User: A phenylalanine on a loop stands out at the binding site of this target, a GST N-terminal domain-containing protein from a Halobacteriovoraceae bacterium. The design is a 92-residue minibinder.

Target: MKLYGSLASPYVRRIRIQLEDRKYDFEPINVFSDEGQKELLKYAPTMRVPLLVDRDNVIWDSLLIAQYIAGNPFSLDLQKELVLINEMSDSGIQLYQLRKFNLDSNDKGEFSQNNLRRISSILEYFEQRNLEKWDILSQWLYCTLDWFSFREVYSWKEHSPKLVKFMQDHKDRPYISQTSPG

Starting binder: MSKNYNGKLSKEEIEKMEKLVKEAKKAVKGKKGSFRTLRKIAKEMEKLAGKSKAVYIAVEDLFETIFFTLGNPDFAEMDLEELEEALKKQKQ

Predicted structure:
């Protein structure tokens, strides 16, 4: 079983945490290089990570990978909450890229403002959510919040005191330090 | 069996990477062919980066800049500063 990923991606990190001490090969791959794109195209048309290769099974994206590793589909309720984390993470990626490429480095455009509002709304949802269990949902949320801090995507700590406590409560979980981007 | 990339570059690898950073900075400030030169230099950086998480991420960020901005000097210079900082930490 091989997992292709980048070292900075929260979408990859959540899968590495779920896999824990299971036997697999982690293959760091640069999706922005010719060699990386050629390698990923051997398996999937997406040229994106995470990508799981397990014998004859090729699995993308992280939601399907997580269900494949679990050996069962997730409930609709769990999938809805995991999709909220993906929506927030995707909005963060778009903000990060618009800033880095100087397309909207000051977040002035309506596209950037809509992404900021989406992140804010989803953070409010999770601020009220019980997150004491270290389950798939908590692991996904941890990875995204840690990435928001690492890339300075969104200043979430000021208005999310329960999420600040959540991050403190789980910072010593298995594979958190090992998989950290920074 | 953990591939966590929390290792360090050797002294020789750091010196080679620092030379590549200097060459990349010249290419970023050059007029013609700077994109092609910068891309070649980044490929060499990638070969050396694989042991250190911070160095690997900084090199990947440079590739992202080359891919999306065709090596725009302002963004490339920011990525090279990130890489220099990661290399300084490798020396400690």
């Amino acid at each position: 079983m091989k997992l292709y990923g980048s070292l900075a991606s929260p979408y990859v990190r959540r899968i590495r945490i779920q896999l824990e001490d299971r036997k697999y090969d982690f293959e760091p791959i640069n999706v922005f290089s010719d060699e990386g794109q050629k390698e990923l195209l051997k398996y999937a048309p997406t040229m994106r990570v995470p990508l799981l290769v397990d014998r004859d099974n090729v699995i993308w994206d992280s939601l399907l990978i997580a269900q494949y590793i679990a050996g069962n589909p997730f409930s609709l309720d769990l999938q809805k909450e995991l999709v909220l984390i993906n929506e927030m993470s995707d909005s963060g990626i778009q903000l990060y890229q618009l800033r880095k490429f100087n397309l909207d480095s000051n977040d002035k455009g309506e596209f950037s403002q809509n992404n900021l509002r989406r992140i804010s709304s989803i953070l409010e949802y999770f601020e009220q959510r019980n997150l004491e269990k270290w389950d798939i949902l908590s692991q996904w949320l941890y990875c995204t919040l840690d990435w928001f801090s690492f890339r300075e995507v969104y200043s979430w700590k000021e208005h999310s005191p329960k999420l600040v406590k959540f991050m403190q409560d789980h910072k010593d979980r298995p594979y958190i330090s090992q998989t950290s981007p920074g | 069996m953990s591939k966590n990339y929390n290792g360090k570059l050797s002294k020789e690898e750091i010196e080679k990477m620092e030379k590549l950073v200097k060459e990349a900075k010249k290419a970023v400030k050059g007029k013609k062919g700077s994109f092609r030169t910068l891309r070649k230099i980044a490929k060499e950086m990638e070969k050396l980066a694989g042991k250190s998480k911070a160095v690997y991420i900084a090199v990947e960020d440079l590739f992202e800049t080359i891919f999306f901005t065709l090596g725009n000097p302002d963004f490339a210079e920011m990525d090279l500063e990130e890489l220099e900082e990661a290399l300084k930490k490798q020396k400690q």

How are its mutations judged?

Reply: Each step is compared with the reference, the best design so far. All structures and outcomes here come from computation, and none from experiment. That phenylalanine is the target's Phe32, which faces the binder's third helix.

User: What do M1L and N6H do in the binder's opening loop? Met1 grazes target Arg22, Lys23 and Tyr24, and Asn6 grazes target Gln178.

Reply: Predicted binding is unchanged, so neither is kept. Leu1 rests on target Pro28 and His6 on Gln178, apparently adding little.

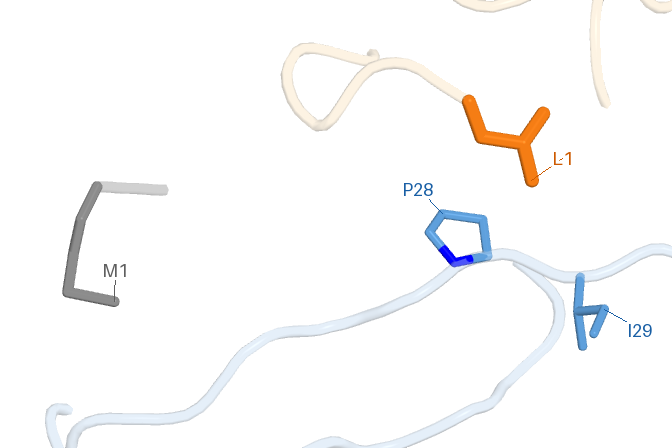
M1L near target Pro28 and Ile29, with the old binder overlaid on the new pose, the old side chain gray, the new orange and target residues blue. The close-ups each come from a single predicted structure, whose polar contacts are dashed; the text counts only contacts that most of the models share.

User: And F35K, in helix 2, where Phe35 makes no lasting target contact?

Reply: The predicted effect is neutral, and the reference stays. Lys35 also stays off the target, while binder Glu46 loses its hydrogen bond to target Asn30 at no evident cost.

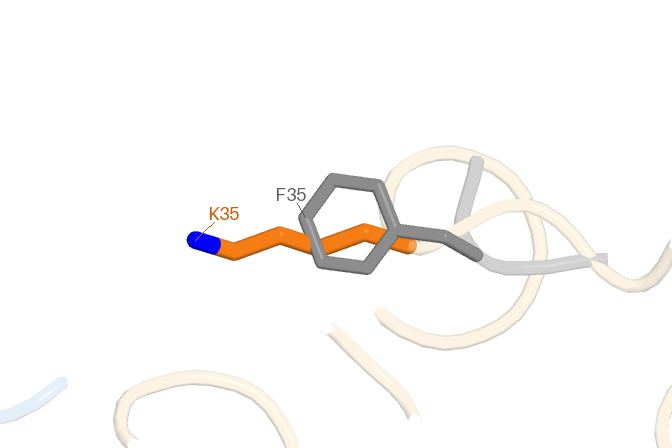
F35K, with no target residue near enough to draw.

User: What about F63H and T65Y in helix 3? Phe63 lies against target Asn30, Phe32 and Ser33, while Thr65 brushes target Lys100.

Reply: The pair is predicted to destabilize the complex and is dropped. The binder cannot be placed reliably, so its new contacts are unknown. The more polar histidine may cover Phe32 poorly, or tyrosine may crowd Lys100.

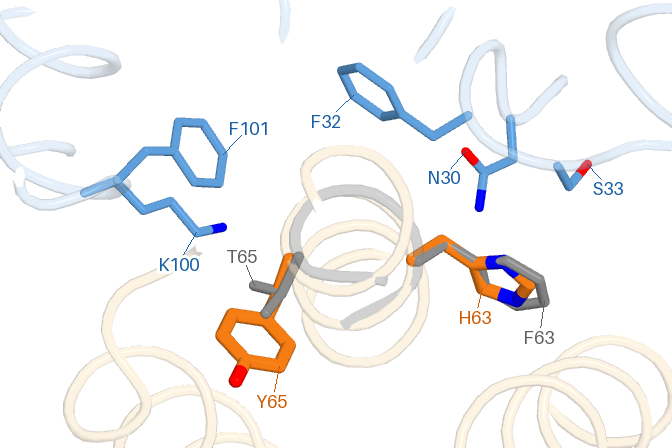
F63H and T65Y with target Asn30, Phe32, Ser33, Lys100 and Phe101.

User: How do K3Y and D61Y fare? Loop residue Lys3 has a backbone hydrogen bond to target Arg16. Asp61, in helix 3, has one to target Lys100, plus a salt bridge with target Arg151.

Reply: Predicted affinity decreases, so both are discarded. Tyr3 meets target Pro28. Tyr61 keeps the backbone bond and leans on target Ala8 and Arg151, but cannot pair charges. Losing that bridge may be the cost, even though binder Glu82 forms another with Arg151, but K3Y could also contribute.

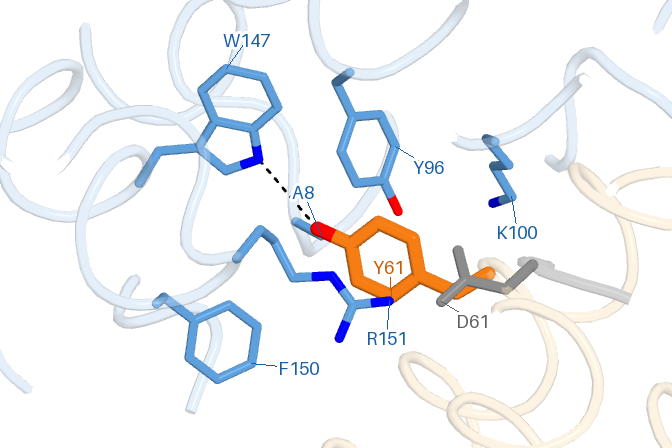
D61Y among target residues including Ala8, Lys100 and Arg151.

User: What follows from E46D and F68M? Glu46, in helix 2, hydrogen-bonds to target Asn30 near the like-charged target Glu35. Phe68, in helix 3, contacts target Phe32 and Phe101.

Reply: Predicted affinity holds about level, and the reference stands. Asp46 only skims Asn30, while Met68 keeps Phe101 alone. A flexible hydrophobic side chain seems adequate at 68, though the two effects could offset each other.

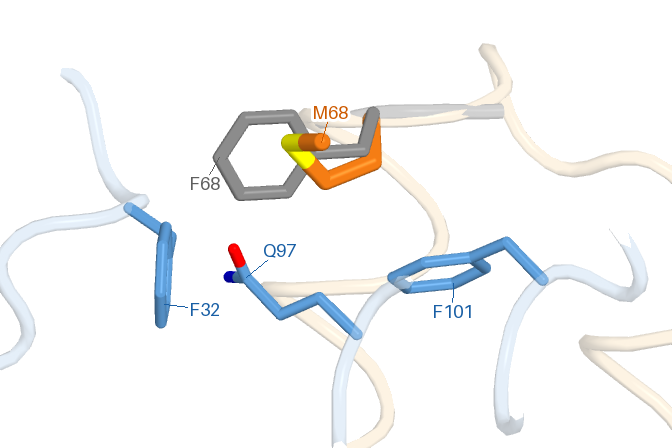
F68M with target Phe32, Gln97 and Phe101.

User: And Y5W with E64V? Tyr5, in the opening loop, sits against target Leu7 and Pro28. Glu64, in helix 3, touches target Phe32 and Phe101 and forms a salt bridge with target Lys100.

Reply: This variant is predicted to bind more weakly and is set aside. Its placement is too uncertain to read contacts. Valine lacks glutamate's reach and charge, a plausible cause, but the bulkier tryptophan may also fit poorly.

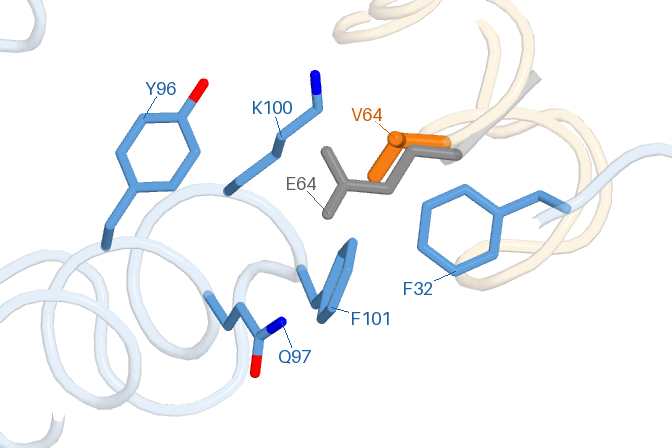
E64V among target residues including Phe32, Lys100 and Phe101.

User: What does K29A do? Lys29, in helix 1, has no regular partner on the target.

Reply: It leaves predicted binding unchanged and is not adopted. Ala29 has no partner either.

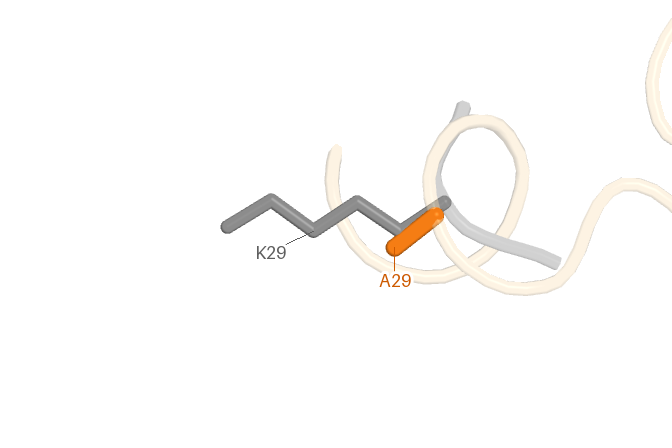
K29A, with no target residue within drawing range.

User: How about E46T and T69L? Glu46 bonds to target Asn30, and Thr69, in helix 3, rests against target Phe101.

Reply: The predicted effect is negative, so the starting design remains the reference. No dependable bound arrangement emerges. Earlier steps tolerate losing the Asn30 bond, which suggests another cause, perhaps threonine's weaker helix preference at 46 or leucine's bulk at 69.

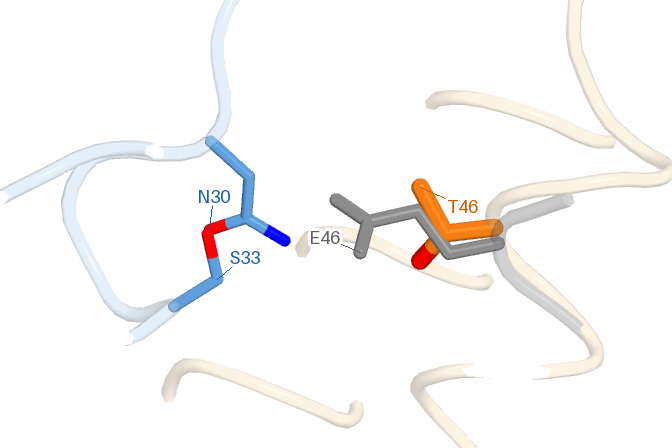
E46T with target Asn30 and Ser33.

User: What happens with F68Y and L70G? Phe68 spans target Phe32 and Phe101, while Leu70, in the following loop, makes no persistent target contact.

Reply: Predicted binding is improved, and this becomes the reference. Tyr68 touches both phenylalanines, and Gly70 stays off the target, so the contacts do not explain the gain. Tyrosine's hydroxyl may suit a partly exposed site, or glycine may ease the turn.

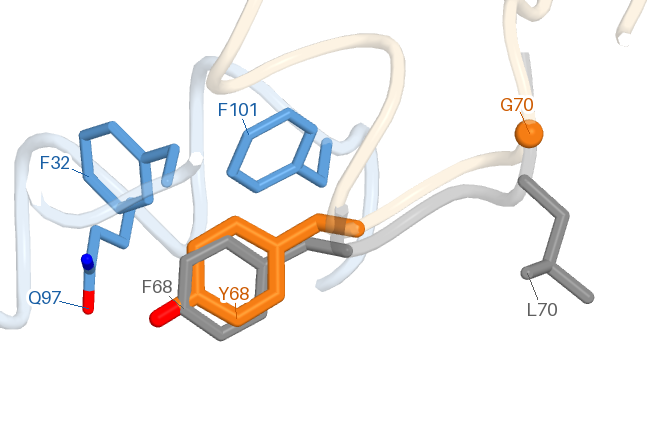
F68Y and L70G with target Phe32, Gln97 and Phe101.

User: And K43N with F67T? In this reference, Lys43 of helix 2 forms a salt bridge with target Glu35, and Phe67 of helix 3 contacts target Phe32 and Gln37.

Reply: Predicted affinity is about the same, so neither carries forward. Asn43 just brushes target Ser33 and Asp34, and Thr67 retains Phe32. New hydrogen bonds may compensate, from binder Arg39 to the Phe32 backbone and from binder Glu64 to target Gln97.

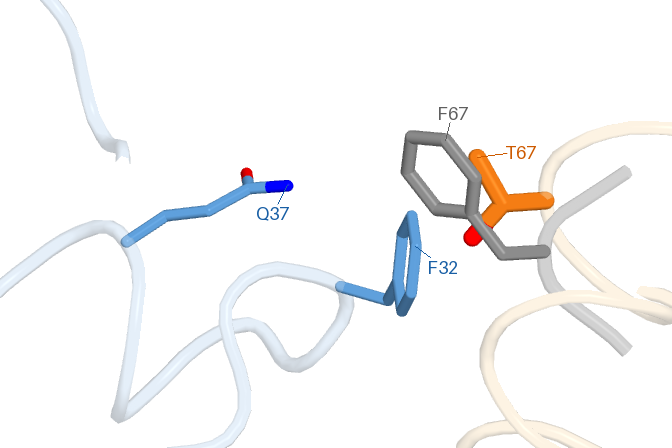
F67T with target Phe32 and Gln37.

User: What about A27I and F75I? Ala27, in helix 1, has no stable target contact. Phe75, in helix 4, lies against target Lys100, Phe101 and Asn102.

Reply: Together they are predicted to stabilize the complex, and both join the reference. Ile27 stays off the interface, Ile75 keeps Lys100 and Phe101, and binder Thr65 gains a hydrogen bond to Lys100. A smaller residue at 75 might let that lysine settle, or Ile27 might firm up the binder's fold. This step cannot separate the two.

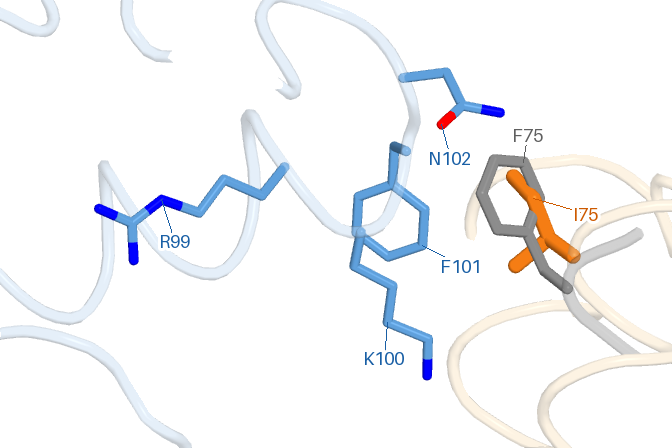
F75I with target Arg99, Lys100, Phe101 and Asn102.

User: How do R39F and I57E fare? Arg39, in helix 2, forms a salt bridge with target Asp34. Ile57, in helix 3, nestles among target Leu7, Ala8, Phe150 and Pro181.

Reply: Predicted binding is sharply reduced, and both are rejected. Phe39 touches Asp34 without pairing charges, and Glu57 hardly engages the hydrophobic patch. Also lost are binder Lys43's bridge to target Glu35, binder Lys53's bond to the target Gln178 backbone, and the Thr65 bond. Putting a charge among nonpolar groups is probably costly, though R39F may share the blame.

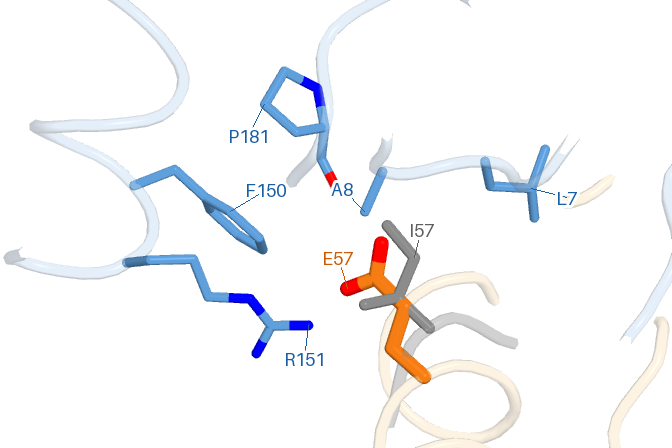
I57E with target Leu7, Ala8, Phe150, Arg151 and Pro181.

User: And S52N? Ser52 is a loop residue with no consistent target contact.

Reply: Predicted affinity increases, making this the reference. Asn52 has no such contact either, but binder Met1 now meets target Tyr175 and binder Glu60 meets target Phe32, while Lys53 loses its Gln178 bond. The effect looks indirect, perhaps through how the loop positions helix 3.

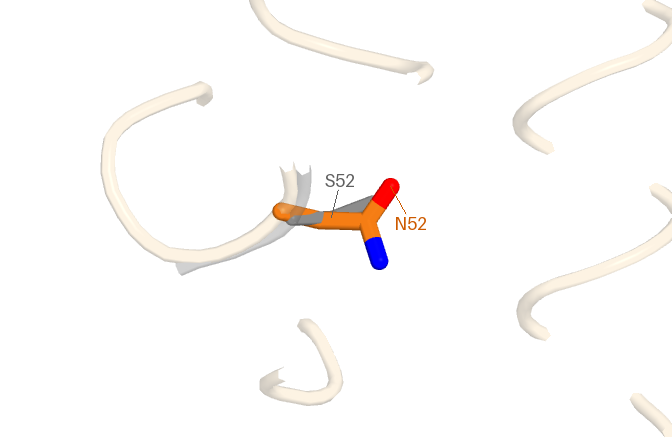
S52N, with no target residue close enough to show.

User: What does Y68W do? Tyr68 contacts target Phe32 and Phe101.

Reply: The design is predicted to bind more weakly, so tyrosine stays. Trp68 touches Phe32 and hydrogen-bonds to its backbone, but leaves Phe101. The Met1 contact with Tyr175 and the Glu60 contact with Phe32 disappear, and binder Ile57 loses target Phe150, although Lys53 regains its Gln178 bond and binder Glu64 settles against target Lys100. Phenylalanine, methionine and tyrosine all reach Phe101, so the larger ring may fit less well and shift the helix.

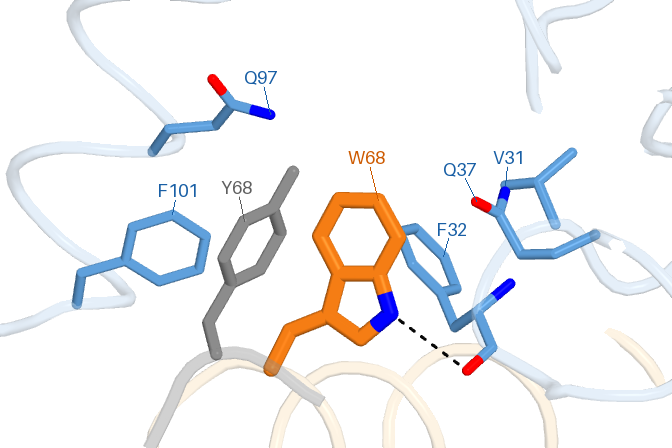
Y68W among target residues including Phe32, Gln37 and Phe101.

User: And K11P, in helix 1, where Lys11 has no lasting hold on the target?

Reply: The predicted effect is neutral, and the reference is retained. Pro11 stays off the interface. Binder Met1 loses target Tyr175 and binder Lys53 no longer rests against target Ser180, without apparent penalty.

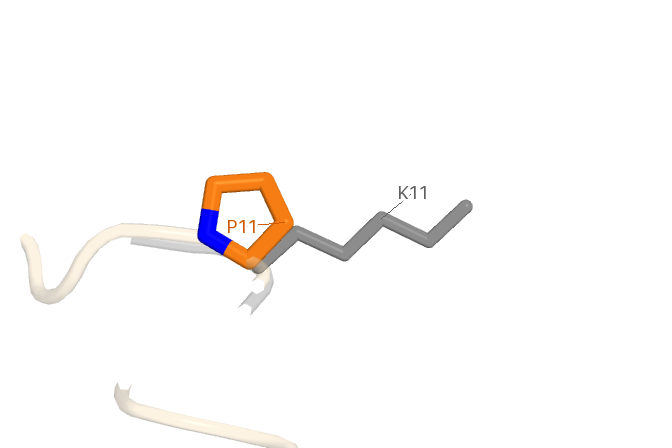
K11P, with no target residue nearby to draw.

User: Which design comes out best overall?

Reply: The one carrying A27I, S52N, F68Y, L70G and F75I. It is predicted to bind far more tightly than the start, and its interface is modelled with confidence.

Final binder: MSKNYNGKLSKEEIEKMEKLVKEAKKIVKGKKGSFRTLRKIAKEMEKLAGKNKAVYIAVEDLFETIFYTGGNPDIAEMDLEELEEALKKQKQ

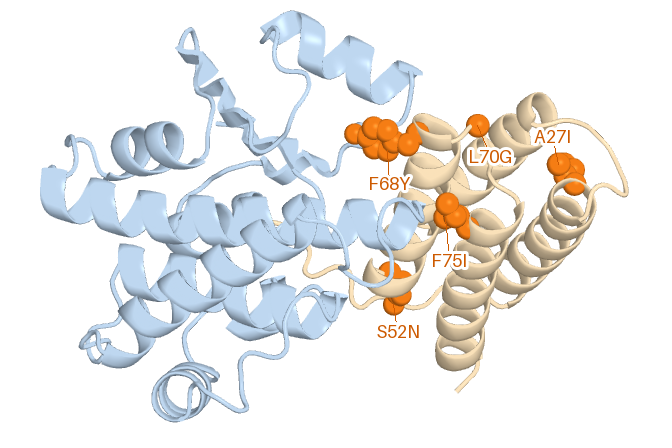
The whole final complex, with the target pale blue, the binder pale orange and side chains that differ from the start as orange spheres.

User: What does this target want from a binder?

Reply: The predictions favor a helix that covers two nonpolar areas. Binder Ile57 supplies a hydrophobic side chain for target Leu7, Ala8, Phe150 and Pro181, with binder Tyr5 and Tyr56 also against Leu7. Binder Phe63, Phe67 and Tyr68 surround target Phe32, while binder Tyr68, Thr69 and Ile75 cover target Phe101. Beside these, the predictions favor acidic residues, with binder Asp61 facing target Arg151 and binder Glu64 and Asp79 facing target Lys100, which also bonds to binder Thr65.

Binder positions 43 and 67 appear more forgiving, and loop positions off the interface, such as 52, can matter. The predictions argue against tryptophan at 68. Less certainly, since each comes paired with another mutation, they disfavor a charge at 57, histidine at 63, leucine at 69 and removing the acids at 61 or 64.